Target, a peptidoglycan binding-like domain-containing protein from Streptomyces: MPTSPASRTTPAVAPVLRRGDHGPQVAELQLRLWQLDLYDGRVDGVYTRTVEDAVRSYQLARGIGDDTLGVYGAATRASLESETSEP

Starting binder, a nanobody numbered sequentially along its chain: QVQLVESGGGLVQPGGSLRLSCVDSRSSSSSYSRNWYRQAPGKERELVAALFPYDLTFYADSVKGRFTISRDNAKNTVYLQMRDLKPEDTAVYYCNLRSHPSHDRSPWGQGTQVTVSS

The two are predicted to dock like this:
């Protein structure tokens, strides 16, 4: 029985991002929302209420129902990445 | 108080290359976001490229694959490397510290002229 996926990690599943998170994945999210004029704050990698509101607005505008409103999950990420330039 | 100085423009033939420089002459503790805009005669200024924290970048569709933005922190300089220049790239190029083109709160410098003609 091969059990050793632990000794070699698979490529990381893209994280779910939410208010309070920080780092480069949040900065990428901010920049993609910025490209759509949904976010006009700093691209600083901090998931603030402003980012949460922008994600919620995006989800409602695109009819995304598989993620919690205001939470950047897999469905929202797939949609946003499909229509924005990779940073 | 922050003053950004653009340089490196010139006259080149189509297909040529130039590297523009954006230097902070006062060594201020300004934002990490550095943006390059351009303005052709009779046109509005348009964002061309931007460098954000975590080395994230943005490029206008018209310049993707031809322009590269980069930074040398030791020199307080941001560069715009332009390759495969086309006549439609002719413009005055400006750098500033704006995160969004509709938020014009920073004063513009003199810019640097790029002219691409056959």
């Amino acid at each position: 029985m091969p059990t050793s996926p632990a000794s070699r990690t698979t490529p990381a599943v893209a994280p779910v991002l939410r208010r309070g998170d920080h780092g480069p994945q949040v900065a990428e999210l901010q920049l993609r929302l910025w490209q759509l004029d949904l976010y006009d704050g700093r691209v600083d990698g901090v998931y603030t209420r402003t980012v949460e509101d922008a994600v919620r607005s995006y989800q409602l505008a695109r009819g995304i129902g598989d993620d919690t409103l205001g939470v950047y999950g897999a469905a929202t990420r797939a949609s946003l990445e499909s229509e924005t330039s990779e940073p | 108080q922050v003053q950004l100085v653009e340089s490196g423009g010139g006259l080149v033939q189509p297909g040529g290359s130039l590297r523009l420089s954006c230097v902070d002459s006062r060594s201020s503790s300004s934002s990490y976001s550095r943006n390059w805009y351009r303005q052709a005669p009779g046109k509005e200024r348009e964002l061309v490229a931007a460098l954000f924290p975590y080395d994230l970048t943005f490029y206008a569709d018209s310049v993707k694959g031809r322009f590269t933005i980069s930074r040398d922190n030791a020199k307080n300089t941001v560069y715009l490397q332009m390759r495969d220049l086309k006549p439609e790239d002719t413009a005055v190029y400006y750098c500033n510290l704006r995160s969004h083109p509709s938020h014009d709160r920073s004063p513009w410098g003199q810019g640097t002229q790029v002219t691409v003609s056959s």

The site combines helical target residues, including P24, A27, E28, L31, W34 and Q35, with loops carrying G23, D40 to G45, S85 and P87. At the start, the binder's CDR2 supplies most of the packing, through F52, P53, Y54, L56 and F58. Binder L47 (framework) and H100 (CDR3) rest against target W34, while binder S31 (CDR1) and K64 (framework) hydrogen-bond to target R42 and S85, respectively.

Nothing here comes from a binding experiment; every structure and outcome is predicted.

## Candidate 1

Would R98K, H100Q and S106T, all in CDR3, improve the starting binder? Probably, yes: predicted binding improves. H100 had rested against target W34, whereas Q100 makes no lasting contact, and positions 98 and 106 make none before or after. The contacts leave the gain unexplained. This candidate becomes the current lead.

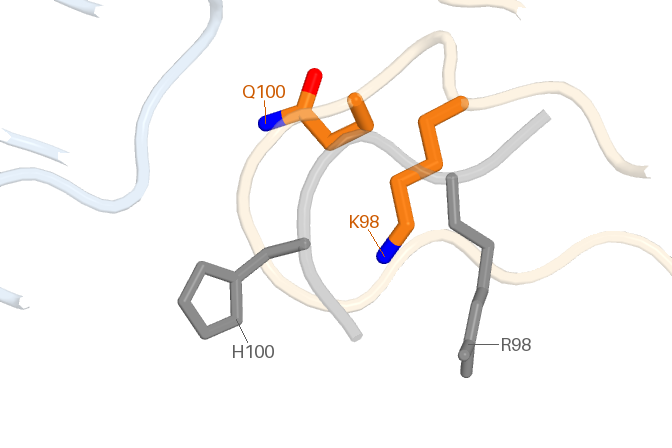
H100Q and R98K, with the old binder overlaid on the new pose and no target residue near enough to draw; close-ups show old side chains gray, new ones orange and target residues blue. In every panel, a dashed line is a polar contact in that particular model; a bond that most other predictions lack is treated as absent in the text.

## Candidate 2

After F52W and T57S in CDR2, does the binder hold the target more or less avidly? Far less avidly, the prediction suggests, with no reliable pose. F52 had nestled against target L31 and V43, while T57 only grazed L31 and P87. That hydrophobic patch may fit a phenyl ring too closely to accept tryptophan, though T57S could contribute.

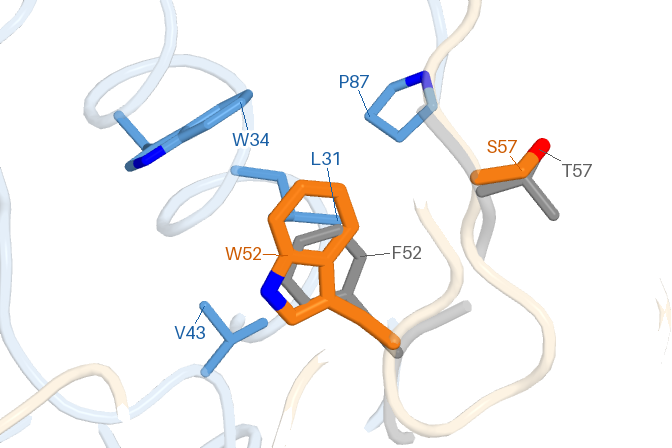
F52W and T57S beside target L31, W34, V43 and P87.

## Candidate 3

How do H103L and R105N in CDR3 change binding? They are predicted to boost it. Neither position touches the target consistently, before or after, so any benefit is presumably indirect, perhaps through loop shape. Both mutations join the current lead.

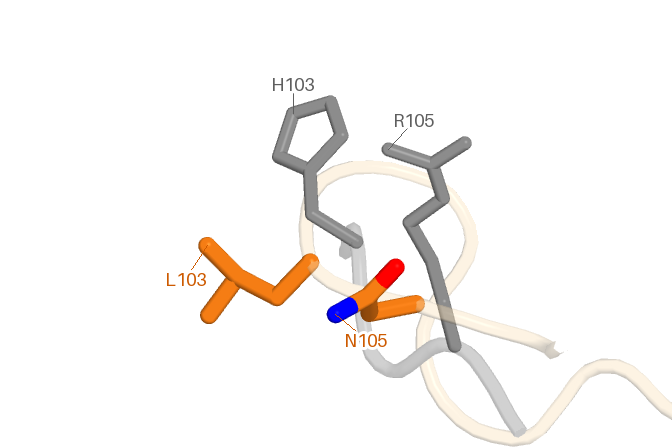
H103L and R105N, with no target residue near enough to draw.

## Candidate 4

Would Y54E in CDR2 and S99Y in CDR3 make the binder better? Probably not; it looks far worse, and its placement becomes uncertain. Y54 had covered target G23, P24 and A27, and S99 had brushed R42. Glutamate plausibly suits that small-residue surface poorly, especially with acidic target D44 nearby, but the added bulk at 99 may also matter.

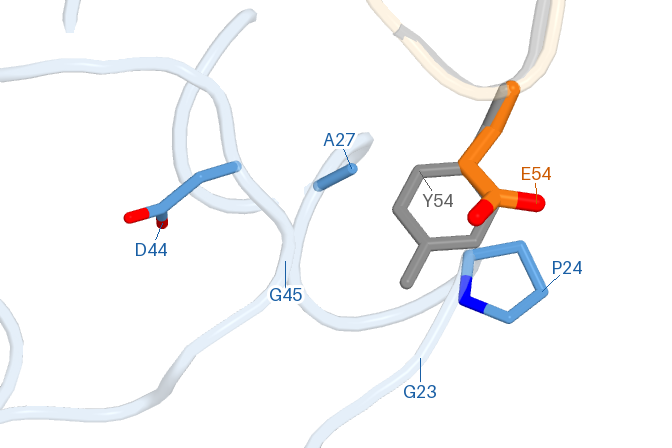
Y54E, overlaid on the earlier pose, near target G23, P24, A27, D44 and G45.

## Candidate 5

With Y54F and F58K in CDR2, is binding tighter or weaker? Much weaker, by prediction, and no convincing complex forms. Y54F keeps the ring that lay on target G23, P24 and A27, dropping only its hydroxyl. F58K replaces the ring against target W34 and Q35 with a flexible, charged chain, making it the likelier cause.

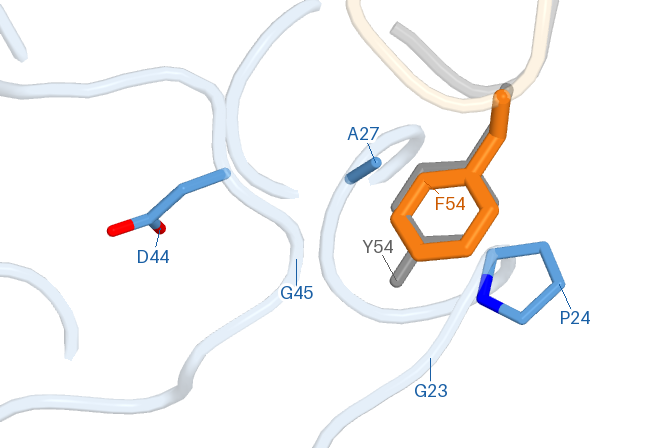
Y54F near target G23, P24, A27, D44 and G45.

## Candidate 6

What do T57E in CDR2 and S102N in CDR3 do to binding? They leave predicted binding about as it is. T57 had skimmed target L31, E86 and P87, and E57 still skims the last two. N102 hydrogen-bonds to target W34, where S102 had no steady partner. The new bond may merely repay the cost of shedding water. Neither mutation is kept.

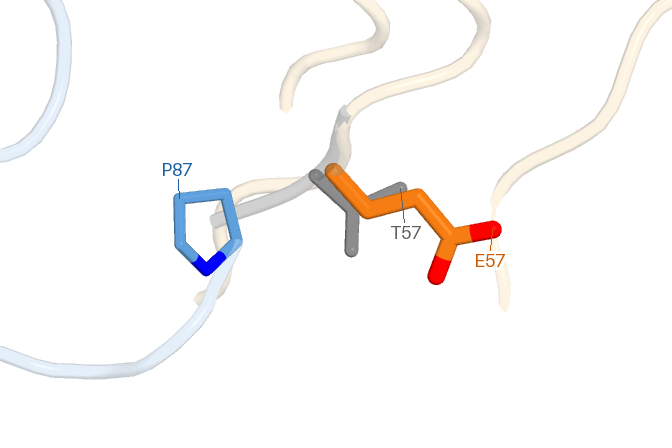
T57E beside target P87.

## Candidate 7

Would F52L and T57F improve the current lead? Probably not; it looks far worse, without a dependable pose. F52 had bridged target L31, W34 and V43, and leucine, though hydrophobic, may lack the flat face to do so. A ring at 57 could also crowd the edge by target P87.

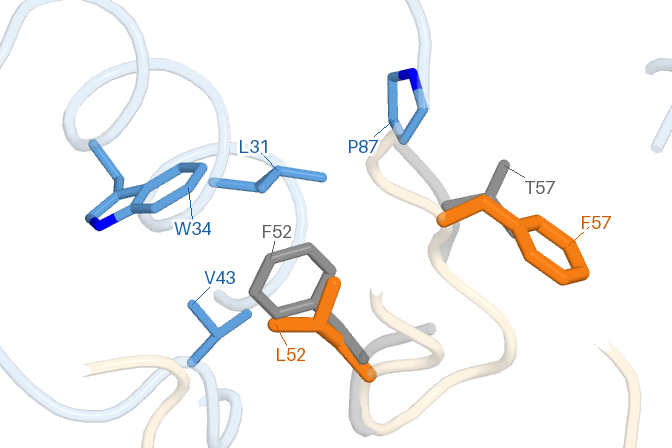
F52L and T57F beside target L31, W34, V43 and P87.

## Candidate 8

After S31W, P53R and L56Y, does the binder grip more or less firmly? Much less firmly, it seems; the model cannot place it with confidence. S31 had hydrogen-bonded to target R42, P53 had sat on V43, and L56 had met A27, E28 and P87. All three side chains grow, so crowding is plausible, though no single mutation can be blamed.

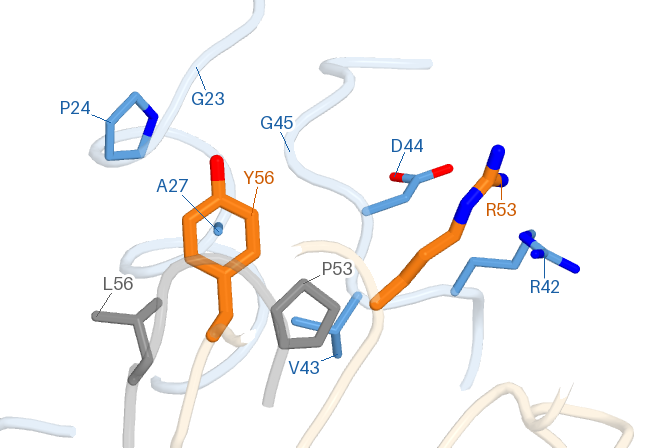
L56Y and P53R near target G23, P24, A27 and R42 to G45.

## Candidate 9

How do P53Y, L56W and T57V affect binding? They are expected to erode it severely, leaving no trustworthy pose. Valine is about the size of the peripheral T57, but large rings replace P53 against target V43 and L56 against A27, E28 and P87. Those spaces may need compact side chains, and proline may also help shape CDR2.

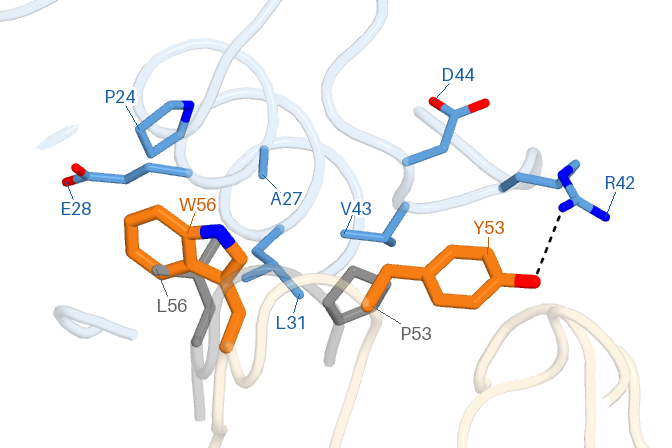
L56W and P53Y near target P24, A27, E28, L31 and R42 to D44.

## Candidate 10

Would F52Y and Y54I make a better binder? Probably not; it looks much worse, and its docking is unresolved. Tyrosine brings a polar hydroxyl to where F52 met target L31, W34 and V43. Isoleucine puts a branched chain where a flat ring covered G23, P24 and A27. Either could spoil the fit.

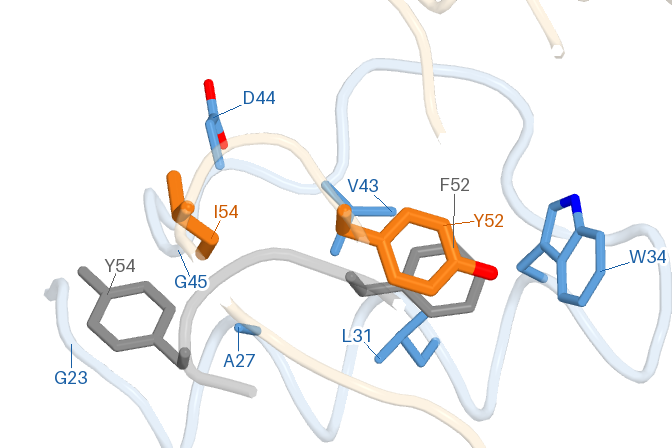
F52Y and Y54I near target G23, A27, L31, W34 and V43 to G45.

## Candidate 11

After S31Q and T57V, is the target bound more or less avidly? Apparently neither; predicted binding looks unchanged. Q31 preserves serine's hydrogen bond to target R42, and V57 still grazes L31 and P87, though no longer E86. This tolerance points toward positions 53 and 56 in candidate 9. The current lead stands.

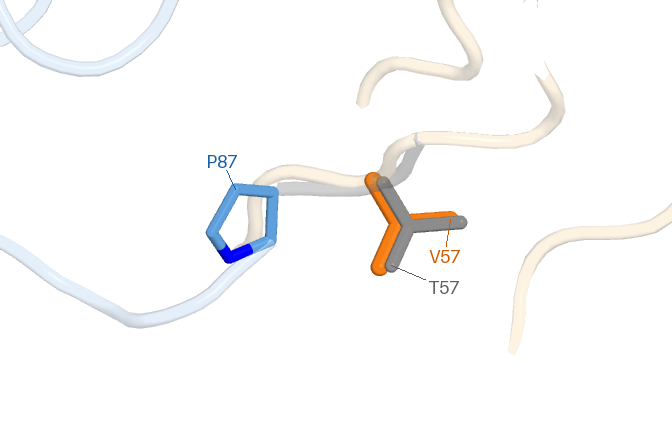
T57V beside target P87.

## Candidate 12

What effect do Y54R and S102Q have on binding? They sharply weaken it in the model, which finds no secure pose. S102 had no regular contact to lose. As with glutamate, a charged chain at 54 probably cannot replace the ring over target G23, P24 and A27, although S102Q is not ruled out.

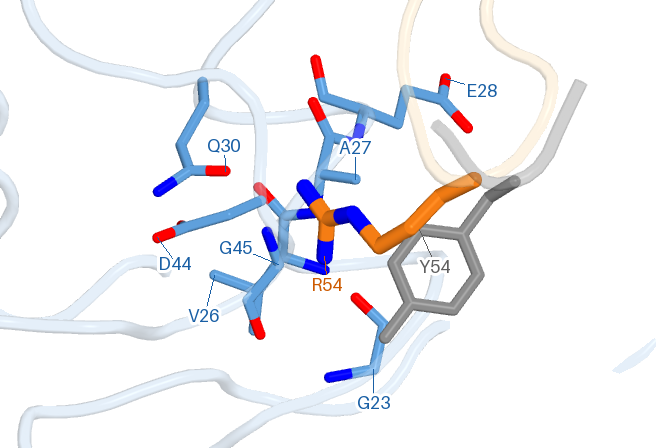
Y54R, overlaid on the earlier pose, near target G23, V26, A27, E28, Q30, D44 and G45.

## Candidate 13

Would F52L and F58R strengthen the binder? Probably not; it looks far worse, with no credible placement. F52 had contacted target L31, W34 and V43, and F58 had contacted W34 and Q35. Removing both rings likely strips much of the packing around W34.

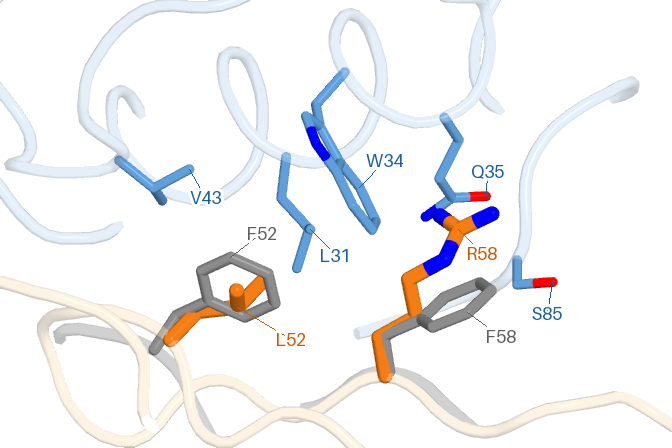
F58R and F52L, overlaid on the earlier pose, near target L31, W34, Q35, V43 and S85.

## Candidate 14

With S31I and Y54F, does the binder hold on more or less tightly? More tightly, the prediction indicates. I31 gives up the hydrogen bond to target R42 and finds no steady partner. F54 keeps target A27 but trades G23 and P24 for D44 and G45. Elsewhere, binder Y32 gains a hydrogen bond to the target's V43 backbone and P101 meets R42, while L56 swaps E28 for L31 and P53 leaves V43.

This resettling may explain the gain, which cannot be assigned to either mutation alone. It also reinforces the suspicion of F58K in candidate 5. Both mutations enter the current lead.

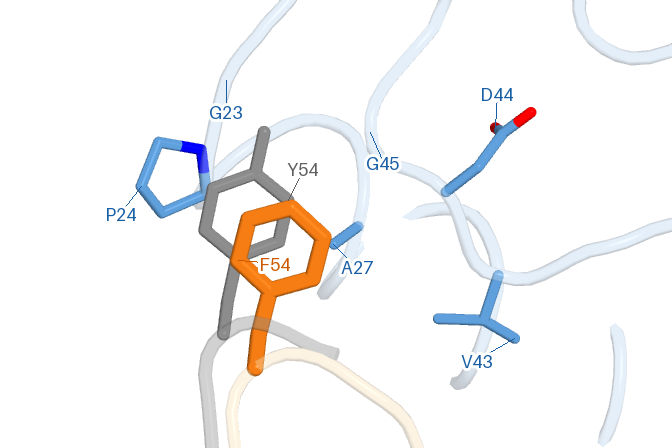
Y54F near target G23, P24, A27 and V43 to G45.

## Candidate 15

How do Y32N in CDR1 and P101A in CDR3 alter binding? They raise its predicted strength. N32 loses tyrosine's packing on target R42 but keeps the hydrogen bond to the V43 backbone. P101 had pressed on target G41 and R42, whereas A101 only brushes R42. Binder L103 now lies against both, perhaps because the smaller residues make room. L56 also regains target E28, and F54 leaves D44. The current lead takes both mutations.

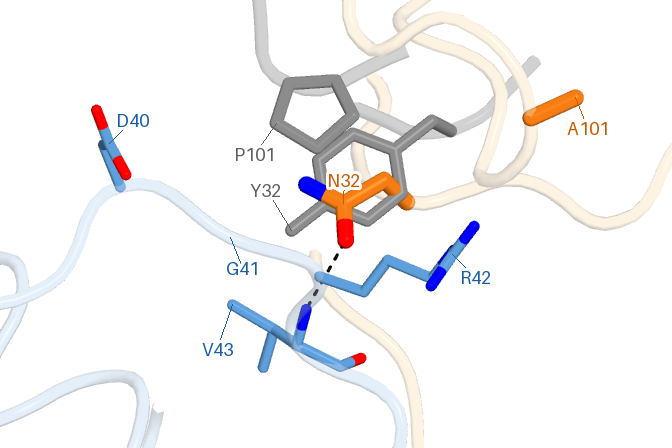
Y32N and P101A beside target D40, G41, R42 and V43.

## Candidate 16

Would F52L and F54I make the binder better? Probably not; it looks far worse, and no pose is convincing. F52 had lain on target L31, W34 and V43, and F54 on G23, P24 and A27. Both replacements are hydrophobic, which suggests that ring shape matters at one or both positions.

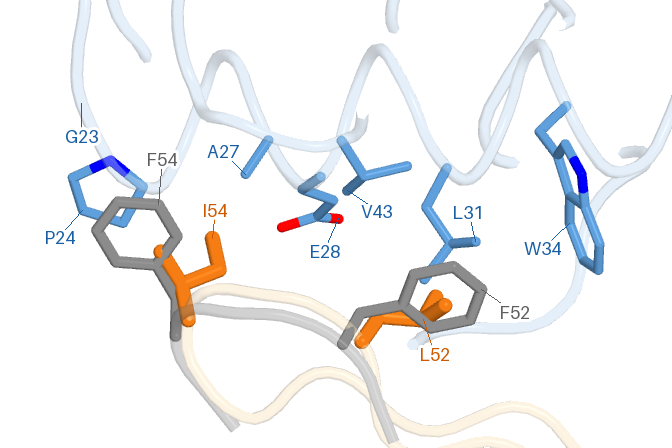
F52L and F54I, overlaid on the earlier pose, near target G23, P24, A27, E28, L31, W34 and V43.

## What the target wants

The best design overall is candidate 15: QVQLVESGGGLVQPGGSLRLSCVDSRSSSSINSRNWYRQAPGKERELVAALFPFDLTFYADSVKGRFTISRDNAKNTVYLQMRDLKPEDTAVYYCNLKSQASLDNTPWGQGTQVTVSS

It carries S31I, Y32N, Y54F, R98K, H100Q, P101A, H103L, R105N and S106T. Its interface is modelled with confidence, and its predicted binding far exceeds that of the start.

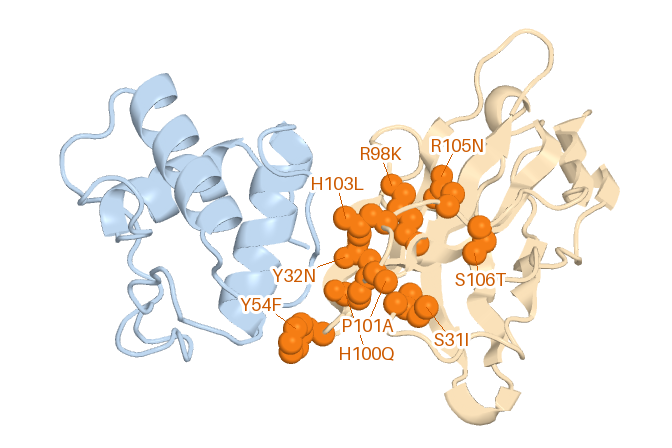
The final complex, with the target pale blue, the binder pale orange and side chains that differ from the start as orange spheres.

The predictions favor an aromatic CDR2 core: phenylalanine at 52 against target L31, W34 and V43, phenylalanine or tyrosine at 54 over G23, P24 and A27, and phenylalanine at 58 against W34 and Q35. They favor keeping compact P53 on target V43 and L56 among A27, E28, L31 and P87. Framework L47 and K64 retain their contacts with target W34 and S85, though neither was varied.

Along the target's G41 to V43 loop, the favored design uses polar groups for the backbone and a nonpolar chain for packing. Binder N32 and Q100 hydrogen-bond to the V43 backbone, Q100 also packs against R42 and bonds to it through backbone, and L103 covers G41 and R42. Binder positions 31 and 57 look more permissive.

Although mutations were always tested in groups, the predictions argue against replacing F52, losing the ring at 54, putting positive charge at 58, or adding bulk at 53 and 56.